Substitutions in an antibody Fv modelled against a YgaB family protein

The target is a YgaB family protein from Ectobacillus, and the sequence used may represent one domain of it. The site is a helical surface that mixes aliphatic side chains with glutamines and charged residues. All structures and binding effects described here come from computation, not from experiment.

Target sequence: MNEFDRLVEAQLKTMDQLLDLQTTLERYQIAFRTGEDVAEKILDTKQQLQGIQELFEIQTKQIIESFERDQAVHT

Starting Fv: VH: EVKLVESGGGLVQPGGSLSLSCAASGFTYSSPADTWVRQPPGKALEWLALIQIWPGEETTEYSASVKGRFTISRDNSQSILYLQMNALRAEDSATYYCTRDRTIGHGMKYWGQGTTLTVSS VL: DIQMTQSPASLSVSVGETVTITCRATKNVDGMLAWYQQKQGRSPQLLVYAASALADGVPSRFSGSGSGTQFSLRINSLQSEDFGNYYCQHYYDYPLTFGGGTKLEIK

Predicted complex (target, then binder):
């Protein structure tokens, strides 16, 4: 597996984490509407989502740089 | 201003026990994971234990060197992380650090100043 | 367990030079690789996470690269405050193993 493929695979795992956190946030938002004391959990989950989105963006940059490096070698 | 402060280090005889604590202050959120890391004098860092509370059930993990002898725990209401150390050996002599992740996937952003354990006869 | 092999073990260089420290994992770690700096008598500080992302407040003369099992930390235009020890660590799977460290001495 080359560098590009490894980076894409890592980003797919990050996407799974992002989707899991989005699902968790939805569950807490429903619980909040029904009166449960989950306001702190909502804020914590939003912060983790921001962090995972930042990681996703870093990985996108790494993937682009890997592609550009490979293209320069083969052209 | 965020801070982690370890305490409880000292001098212990082989076979003894000691409990370390790590007080967290200034954090506006719950940490997804906290760890203990140690460093013998003049040697490399060694990861010891982790407690993960967020986003799922609380789980703990240990390095093979301390599993069965050390116990990590956390009191979320007081923001205090603990390390109970039993059956201490000379090779456990080190500076002990607590650490906290910023967010998932971002490494160990926050470190305490360390507390020193010496195990000798 | 994933082992981290770090090289060189020590390095003496002059201010203004460029250094590269390498770290090899025994298994793929999916870029879950961090670098830490530890100045003598101080706690470690995070420099790089996710193989190449600079932590907040880290000077741009530091850069991380690599993927899979091979990673590097590069310090351009070395400053006197950069001497100390450097450690890599993966956080892909337990245990979260550190490398053996690299001592950077100013010549």
């Amino acid at each position: 597996m080359n560098e590009f493929d490894r980076l894409v695979e890592a980003q797919l795992k990050t996407m799974d984490q992002l989707l899991d956190l989005q699902t968790t946030l939805e569950r807490y938002q429903i619980a909040f509407r029904t009166g449960e004391d989950v306001a702190e959990k909502i804020l914590d989950t939003k912060q983790q989502l921001q962090g995972i989105q930042e990681l996703f963006e870093i990985q996108t940059k790494q993937i682009i740089e890997s592609f550009e490096r490979d293209q320069a070698v083969h052209t | 201003e965020v801070k982690l402060v370890e305490s409880g280090g000292g001098l212990v005889q082989p076979g003894g026990s000691l409990s370390l604590s790590c007080a967290a202050s200034g954090f506006t959120y719950s940490s997804p994971a906290d760890t203990w890391v140690r460093q013998p004098p003049g040697k490399a860092l060694e990861w010891l234990a982790l407690i993960q509370i967020w986003p799922g059930e609380e789980t703990t993990e240990y390095s093979a060197s301390v599993k069965g002898r050390f116990t990590i725990s956390r009191d979320n209401s007081q923001s205090i992380l603990y390390l109970q150390m039993n059956a201490l050996r000379a090779e456990d002599s080190a500076t002990y650090y607590c650490t906290r992740d910023r967010t998932i996937g971002h490494g160990m952003k926050y470190w305490g100043q360390g507390t020193t354990l010496t195990v000798s006869s | 367990d994933i082992q981290m092999t770090q090289s060189p073990a020590s390095l003496s260089v002059s201010v203004g030079e460029t250094v590269t420290i390498t770290c090899r994992a025994t298994k793929n770690v999916d870029g879950m690789l961090a670098w830490y700096q530890q100045k003598q008598g101080r706690s470690p500080q995070l420099l790089v996470y996710a193989a190449s992302a600079l932590a907040d407040g880290v000077p741009s003369r530091f850069s991380g690269s690599g993927s899979g099992t091979q990673f590097s930390l590069r310090i351009n235009s070395l400053q006197s405050e950069d001497f100390g020890n450097y450690y890599c660590q993966h956080y892909y799977d337990y245990p979260l193993t550190f490398g053996g460290g690299t001592k950077l001495e100013i010549k």

Numbering is sequential along each chain and follows no antibody scheme. Binder residues carry the label VH or VL, and unlabelled residues belong to the target. In the starting model, VH lies against the stretch from D44 to E54, while VL reaches A10, K13, I58 and Q62. Each candidate is built on the best design so far, the incumbent, and compared with it.

1. The first candidate changes I to P at position 104 of VH, in CDR-H3. The isoleucine packs against Q48 and I52 and forms a backbone hydrogen bond with Q48. Predicted affinity falls, and the starting design remains the incumbent. No reliable pose is obtained. Proline has no amide hydrogen and restricts the backbone, so it may disturb the way this loop meets Q48.

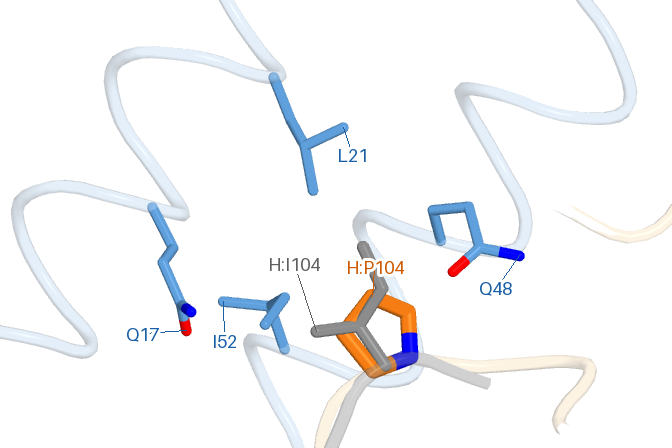
VH I to P at position 104 near Q17, L21, Q48 and I52, with the old side chain in gray, the new one in orange and target residues in blue. The close-ups each come from a single predicted structure, whose polar contacts are dashed; only those that persist from model to model count as bonds in the text.

2. Two substitutions are made in CDR-L2 of VL: S to T at position 52 and A to L at position 53. The serine hydrogen-bonds to Q62, and the alanine rests against I58. The pair is predicted to impair binding and is dropped. The model cannot place this candidate with confidence. Both replacements add bulk, which suggests limited room here, although either could be responsible.

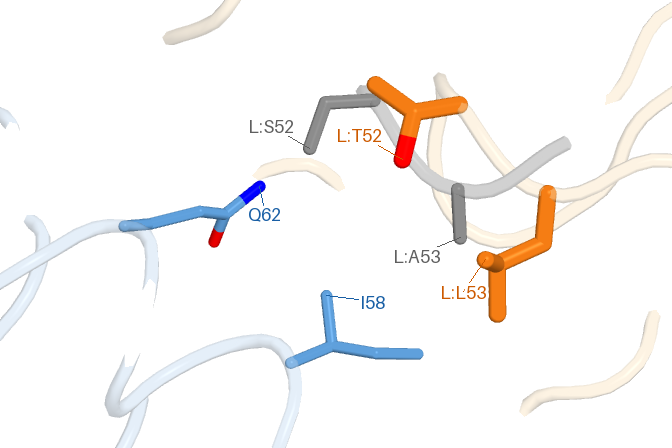
VL S to T at position 52 and A to L at position 53, with I58 and Q62.

3. In CDR-H2, the substitution is W to L at position 54 of VH, where the tryptophan only grazes Q48. Predicted affinity is essentially unchanged, and the incumbent stays. The leucine brushes L21, T24, D44, T45 and Q48. Nearby, VH P55 gains packing against D20 and L21, and VH R102 gains a backbone hydrogen bond to Q48. In this pose the large indole ring appears dispensable.

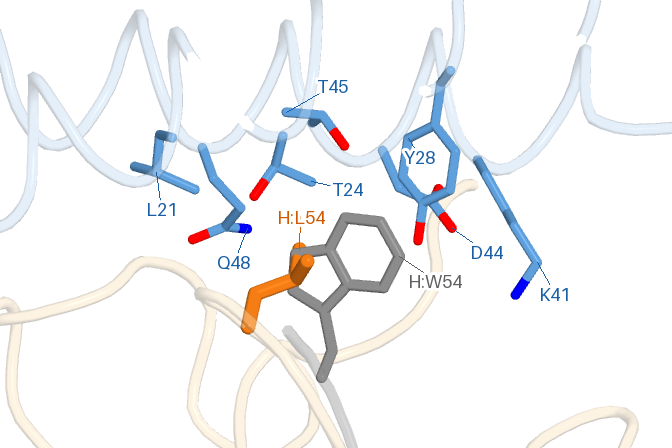
VH W to L at position 54, with L21, T24, Y28, K41, D44, T45 and Q48.

4. This candidate combines I to M at position 104 of VH with Y to K at position 49 of VL. The isoleucine contacts Q48 and I52, and the tyrosine, a framework residue, packs against I58. Predicted affinity falls, so neither substitution is kept. No dependable structure emerges. Both changes replace relatively rigid packing groups with flexible chains, and lysine also puts a charge beside I58, but their effects cannot be separated.

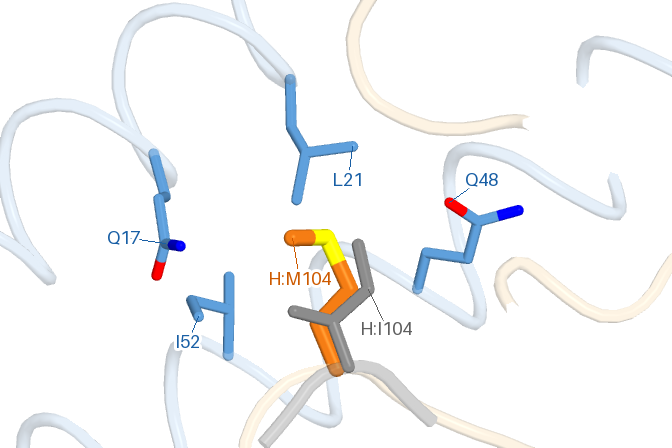
VH I to M at position 104, with Q17, L21, Q48 and I52.

5. The next substitution is T to L at position 103 of VH, a CDR-H3 residue lying against Q48 and G51. It is predicted to improve binding, and the candidate becomes the incumbent. The leucine keeps the same partners. Elsewhere, VH P55 meets L21, VL M32 meets K13 and the VH R102 backbone bonds to Q48, while VH Y29 loses its packing on Q47. Because G51 has no side chain, it leaves a shallow hollow on the helix, which leucine probably fills better than the smaller, more polar threonine.

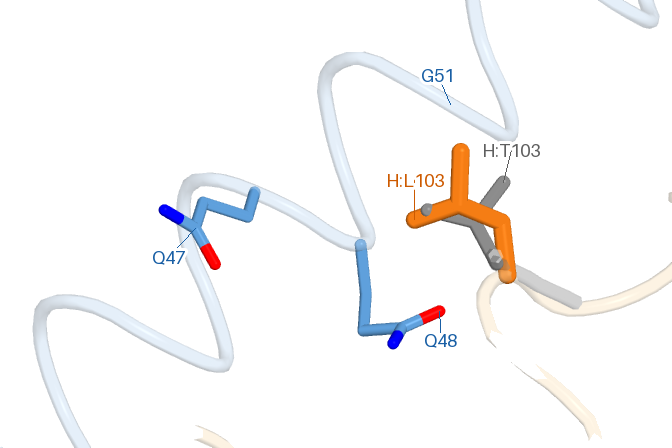
VH T to L at position 103, with Q47, Q48 and G51.

6. Here VH receives P to E at position 55 and H to F at position 106. The proline, in CDR-H2, packs against L21, and the histidine, in CDR-H3, against G51. Predicted affinity falls sharply, and the pair is discarded. The binding mode is left unresolved. Glutamate may be a poor neighbour for nonpolar L21, and phenylalanine may fit awkwardly over G51, but this candidate does not distinguish the two explanations.

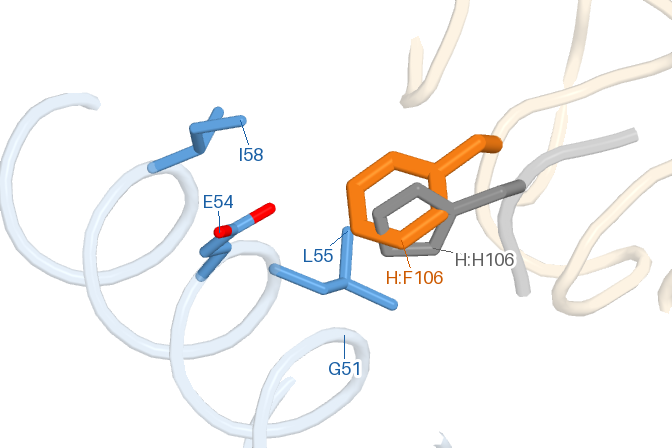
VH H to F at position 106, with G51, E54, L55 and I58.

7. Adjacent CDR-H3 residues of VH change together: G to Y at position 105 and H to L at position 106. The glycine makes only marginal contact with L55, and the histidine sits on G51. Predicted affinity rises substantially, and both substitutions enter the incumbent. VH Y105 packs against Q17 and I52 and hydrogen-bonds to Q17, while VH L106 covers G51 and E54. The pose also shifts. VH S31 now packs against and hydrogen-bonds to D44, and the VH I53 backbone bonds to Q48. The contacts of VH W54 with T45, VH P55 with L21 and the VH R102 backbone with Q48 disappear. Tyrosine plausibly suits a spot with both nonpolar surface and an amide, and leucine the flat patch at G51, but the gain belongs to the pair and its new pose.

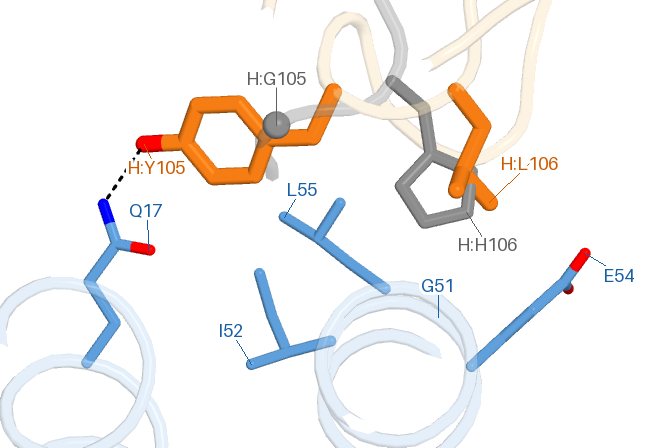
VH G to Y at position 105 and H to L at position 106, with Q17, G51, I52, E54 and L55.

8. The substitutions are S to G at position 30 and G to P at position 56, both in VH. The CDR-H1 serine hydrogen-bonds to D44 and, through the backbone, to Q47, whereas the CDR-H2 glycine lies just within reach of Y28. Together they are predicted to impair binding severely and are not retained. VH G30 makes only a backbone bond to D44, and VH P56 skims T24 and Y28. VH W54 loses its packing on Q48, although VH P55 gains Y28 and Q48 and VH Y105 gains L55. The cost could come from removing the serine hydroxyl, from forcing proline into a glycine position, or from both.

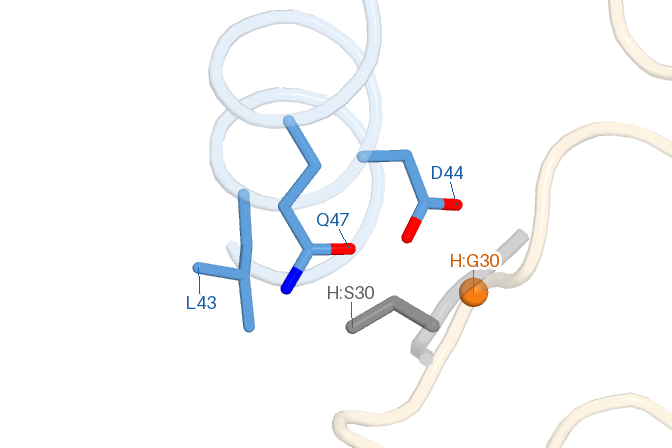
VH S to G at position 30, with L43, D44 and Q47.

9. I to P at position 104 of VH is tested again, now in a pose where the isoleucine has no persistent target contact. Predicted affinity falls steeply, and the incumbent is unchanged. The proline makes no lasting contact either, but VH W54 and VH L103 both lose I52, and VH Y105 no longer packs against Q17. The effect therefore seems indirect: in this background, proline probably changes how the loop presents its neighbours.

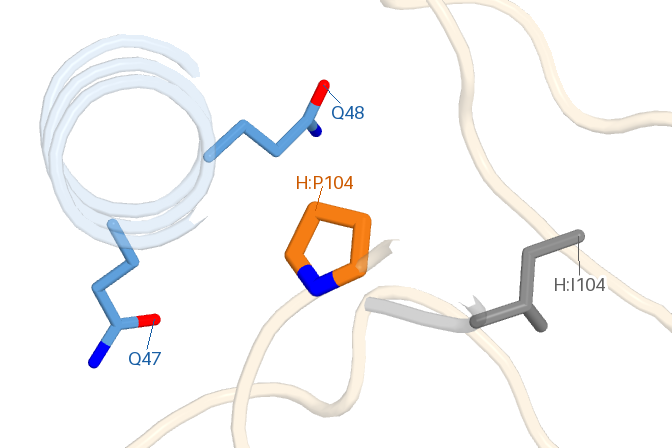
VH I to P at position 104, with Q47 and Q48 and the earlier binder superposed on the new pose.

10. In CDR-L1, the candidate carries M to L at position 32 of VL. The methionine packs against L55. Predicted affinity rises, and this design takes over as the incumbent. The leucine also packs against L55, and VL D30 loses its packing on K13. Since no contact is added, the reason is uncertain. A less flexible aliphatic side chain may fit L55 at a lower conformational cost.

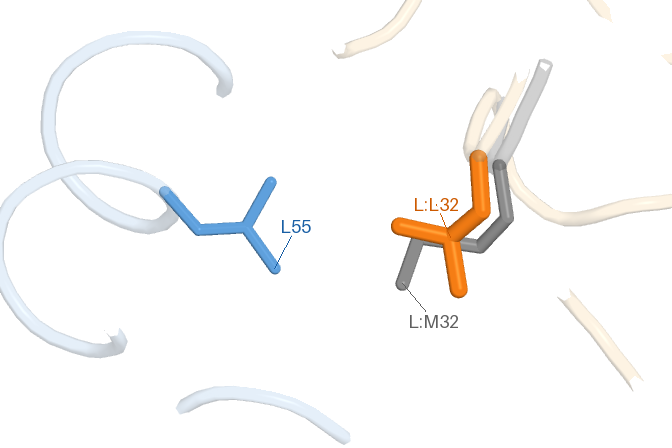
VL M to L at position 32, with L55.

11. R to T at position 102 of VH alters the CDR-H3 residue that forms a salt bridge with E54. The substitution is predicted to impair binding strongly and is rejected. The complex has no well-defined pose. Threonine is short and uncharged and cannot reproduce the ion pair, which is the likeliest explanation.

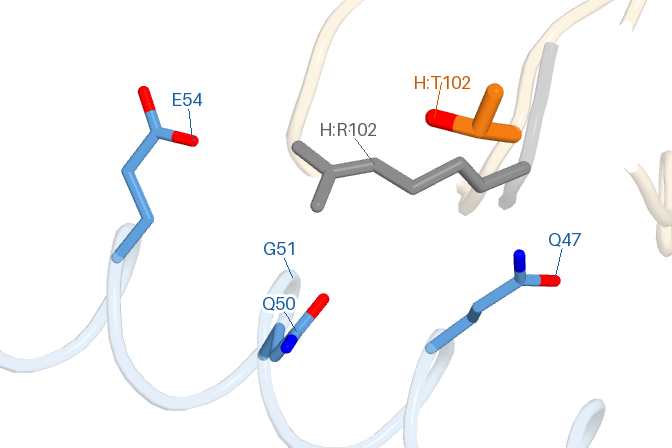
VH R to T at position 102, superposed on the earlier pose, with Q47, Q50, G51 and E54.

12. The substitution Y to A at position 94 of VL affects a CDR-L3 residue with no stable target contact. Predicted affinity stays about level, and the incumbent keeps its tyrosine. The alanine is likewise out of contact, and VH Y105 picks up packing against L55. This side chain appears to contribute little to the modelled interface.

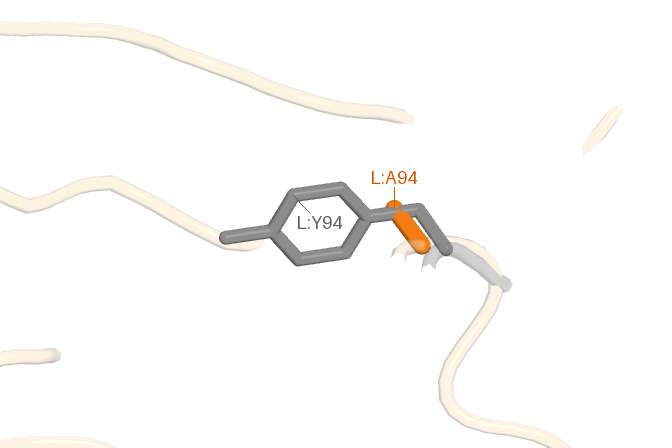
VL Y to A at position 94, with no target residue close enough to be drawn.

13. This candidate pairs I to P at position 104 with K to H at position 109, both in CDR-H3 of VH. Neither original residue holds a steady contact with the target. The pair is predicted to leave binding much as it was and is not carried forward. VH P104 now packs against Q47 and Q48, while VH H109 remains out of contact. Further packing appears between VH P32 and Q47, VH I53 and D44, and VH P55 and Q48. VH W54 and VH L103 again lose I52, and VH Y105 loses its hydrogen bond to Q17. The new contacts may offset these losses. This candidate differs from candidate 9 at both VH position 109 and VL position 32, so the tolerance of proline cannot be assigned to the histidine.

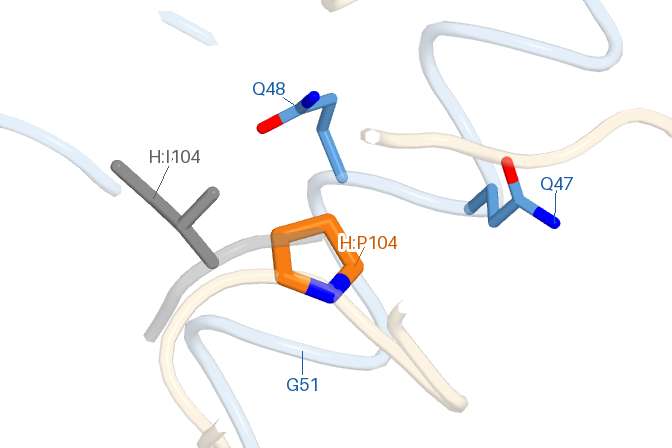
VH I to P at position 104, with Q47, Q48 and G51 and the earlier binder superposed on the new pose.

14. In CDR-H1, the change is P to G at position 32 of VH, where the proline has no consistent target contact. A large fall in predicted affinity follows, and the proline is retained. The glycine does not engage the target. VH I53 loses its backbone bond to Q48, VH W54 loses I52 and VH L106 loses L55, despite new packing of VH P55 on Y28 and VH Y105 on L55. The rigid proline probably supports the shape of the surrounding loops.

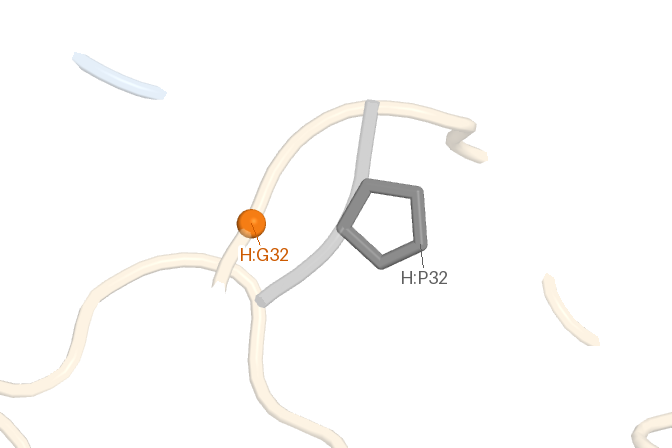
VH P to G at position 32, with no target residue close enough to be drawn.

15. The framework substitution Y to D at position 49 of VL replaces a residue that now hydrogen-bonds to E54 and packs against E54 and I58. Predicted affinity falls markedly, and the incumbent stands. No trustworthy pose is found. Aspartate would remove the aromatic surface and place a negative charge near E54. Lysine here, in candidate 4, also accompanied a decline, which is consistent with the ring being important beyond any effect of charge.

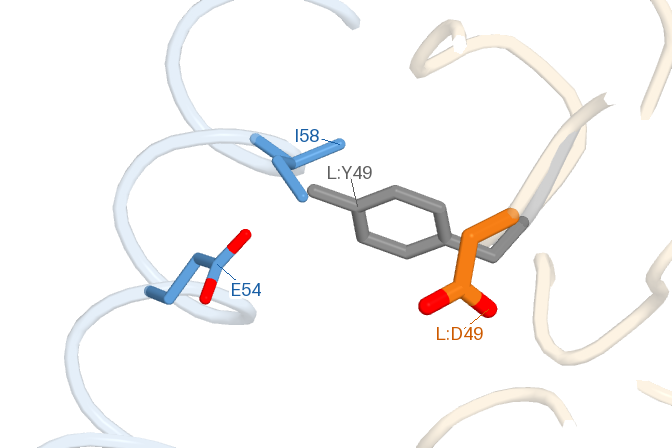
VL Y to D at position 49, superposed on the earlier pose, with E54 and I58.

16. L to F at position 106 of VH changes the CDR-H3 residue that covers G51, E54 and L55. This is predicted to impair binding, so the leucine stays. Phenylalanine keeps G51 and E54 but loses L55, while VH S30 gains packing on L43 and hydrogen bonds to Q47. A flat ring seems to match this patch less well than a branched aliphatic group, which may also have contributed in candidate 6.

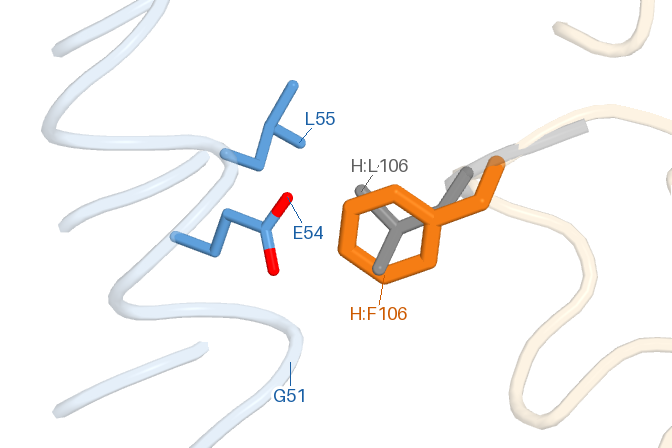
VH L to F at position 106, with G51, E54 and L55.

17. Two CDR-H1 substitutions are made in VH: Y to N at position 29 and S to D at position 31. The tyrosine packs against Q47, and the serine hydrogen-bonds to D44 through both side chain and backbone. Predicted affinity falls, and neither is adopted. VH N29 only glances off D44 and Q47, and VH D31 lies against the like-charged D44. The VH R102 salt bridge to E54 and the VH L106 contact with L55 are also lost. Charge repulsion and reduced packing are both plausible causes.

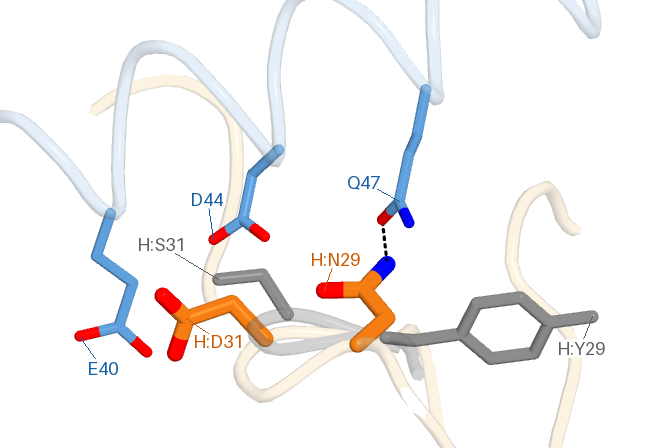
VH Y to N at position 29 and S to D at position 31, with E40, D44 and Q47.

The best design overall is candidate 10. It carries T to L at position 103, G to Y at position 105 and H to L at position 106 in VH, and M to L at position 32 in VL. Its predicted affinity is far above that of the starting Fv, and its interface is modelled with confidence.

Final Fv: VH: EVKLVESGGGLVQPGGSLSLSCAASGFTYSSPADTWVRQPPGKALEWLALIQIWPGEETTEYSASVKGRFTISRDNSQSILYLQMNALRAEDSATYYCTRDRLIYLGMKYWGQGTTLTVSS VL: DIQMTQSPASLSVSVGETVTITCRATKNVDGLLAWYQQKQGRSPQLLVYAASALADGVPSRFSGSGSGTQFSLRINSLQSEDFGNYYCQHYYDYPLTFGGGTKLEIK

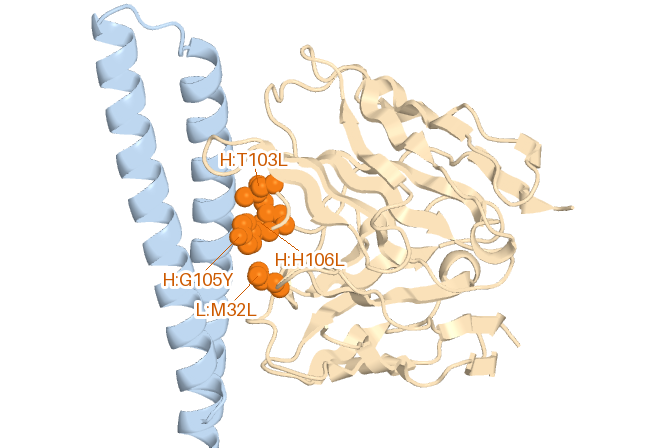
The final complex, with the target in pale blue, the binder in pale orange and side chains that differ from the start as orange spheres.

For this target, the predictions favor nonpolar coverage of G51, I52 and L55, surrounded by polar contacts. Leucines at VH positions 103 and 106 and VL position 32 provide that coverage, and VH Y105 spans I52 and Q17, although it is tested only together with VH L106. E54 is best served by the positive charge of VH R102 and the hydroxyl of VL Y49, whose ring also covers I58. Toward one end of the site, small hydroxyl side chains at VH positions 30 and 31 bond to D44, and VH Y29 lies against Q47. Toward the other, the small CDR-L2 residues meet I58 and Q62, and VL D30 pairs with K13.

The predictions weigh against acidic residues facing D44 or E54, loss of the arginine at VH position 102, phenylalanine at VH position 106 and, on the evidence of one paired substitution, extra bulk in CDR-L2. They also favor preserving loop shape, even at positions that do not touch the target: keeping the proline at VH position 32 and avoiding one at VH position 104, where it is at best neutral.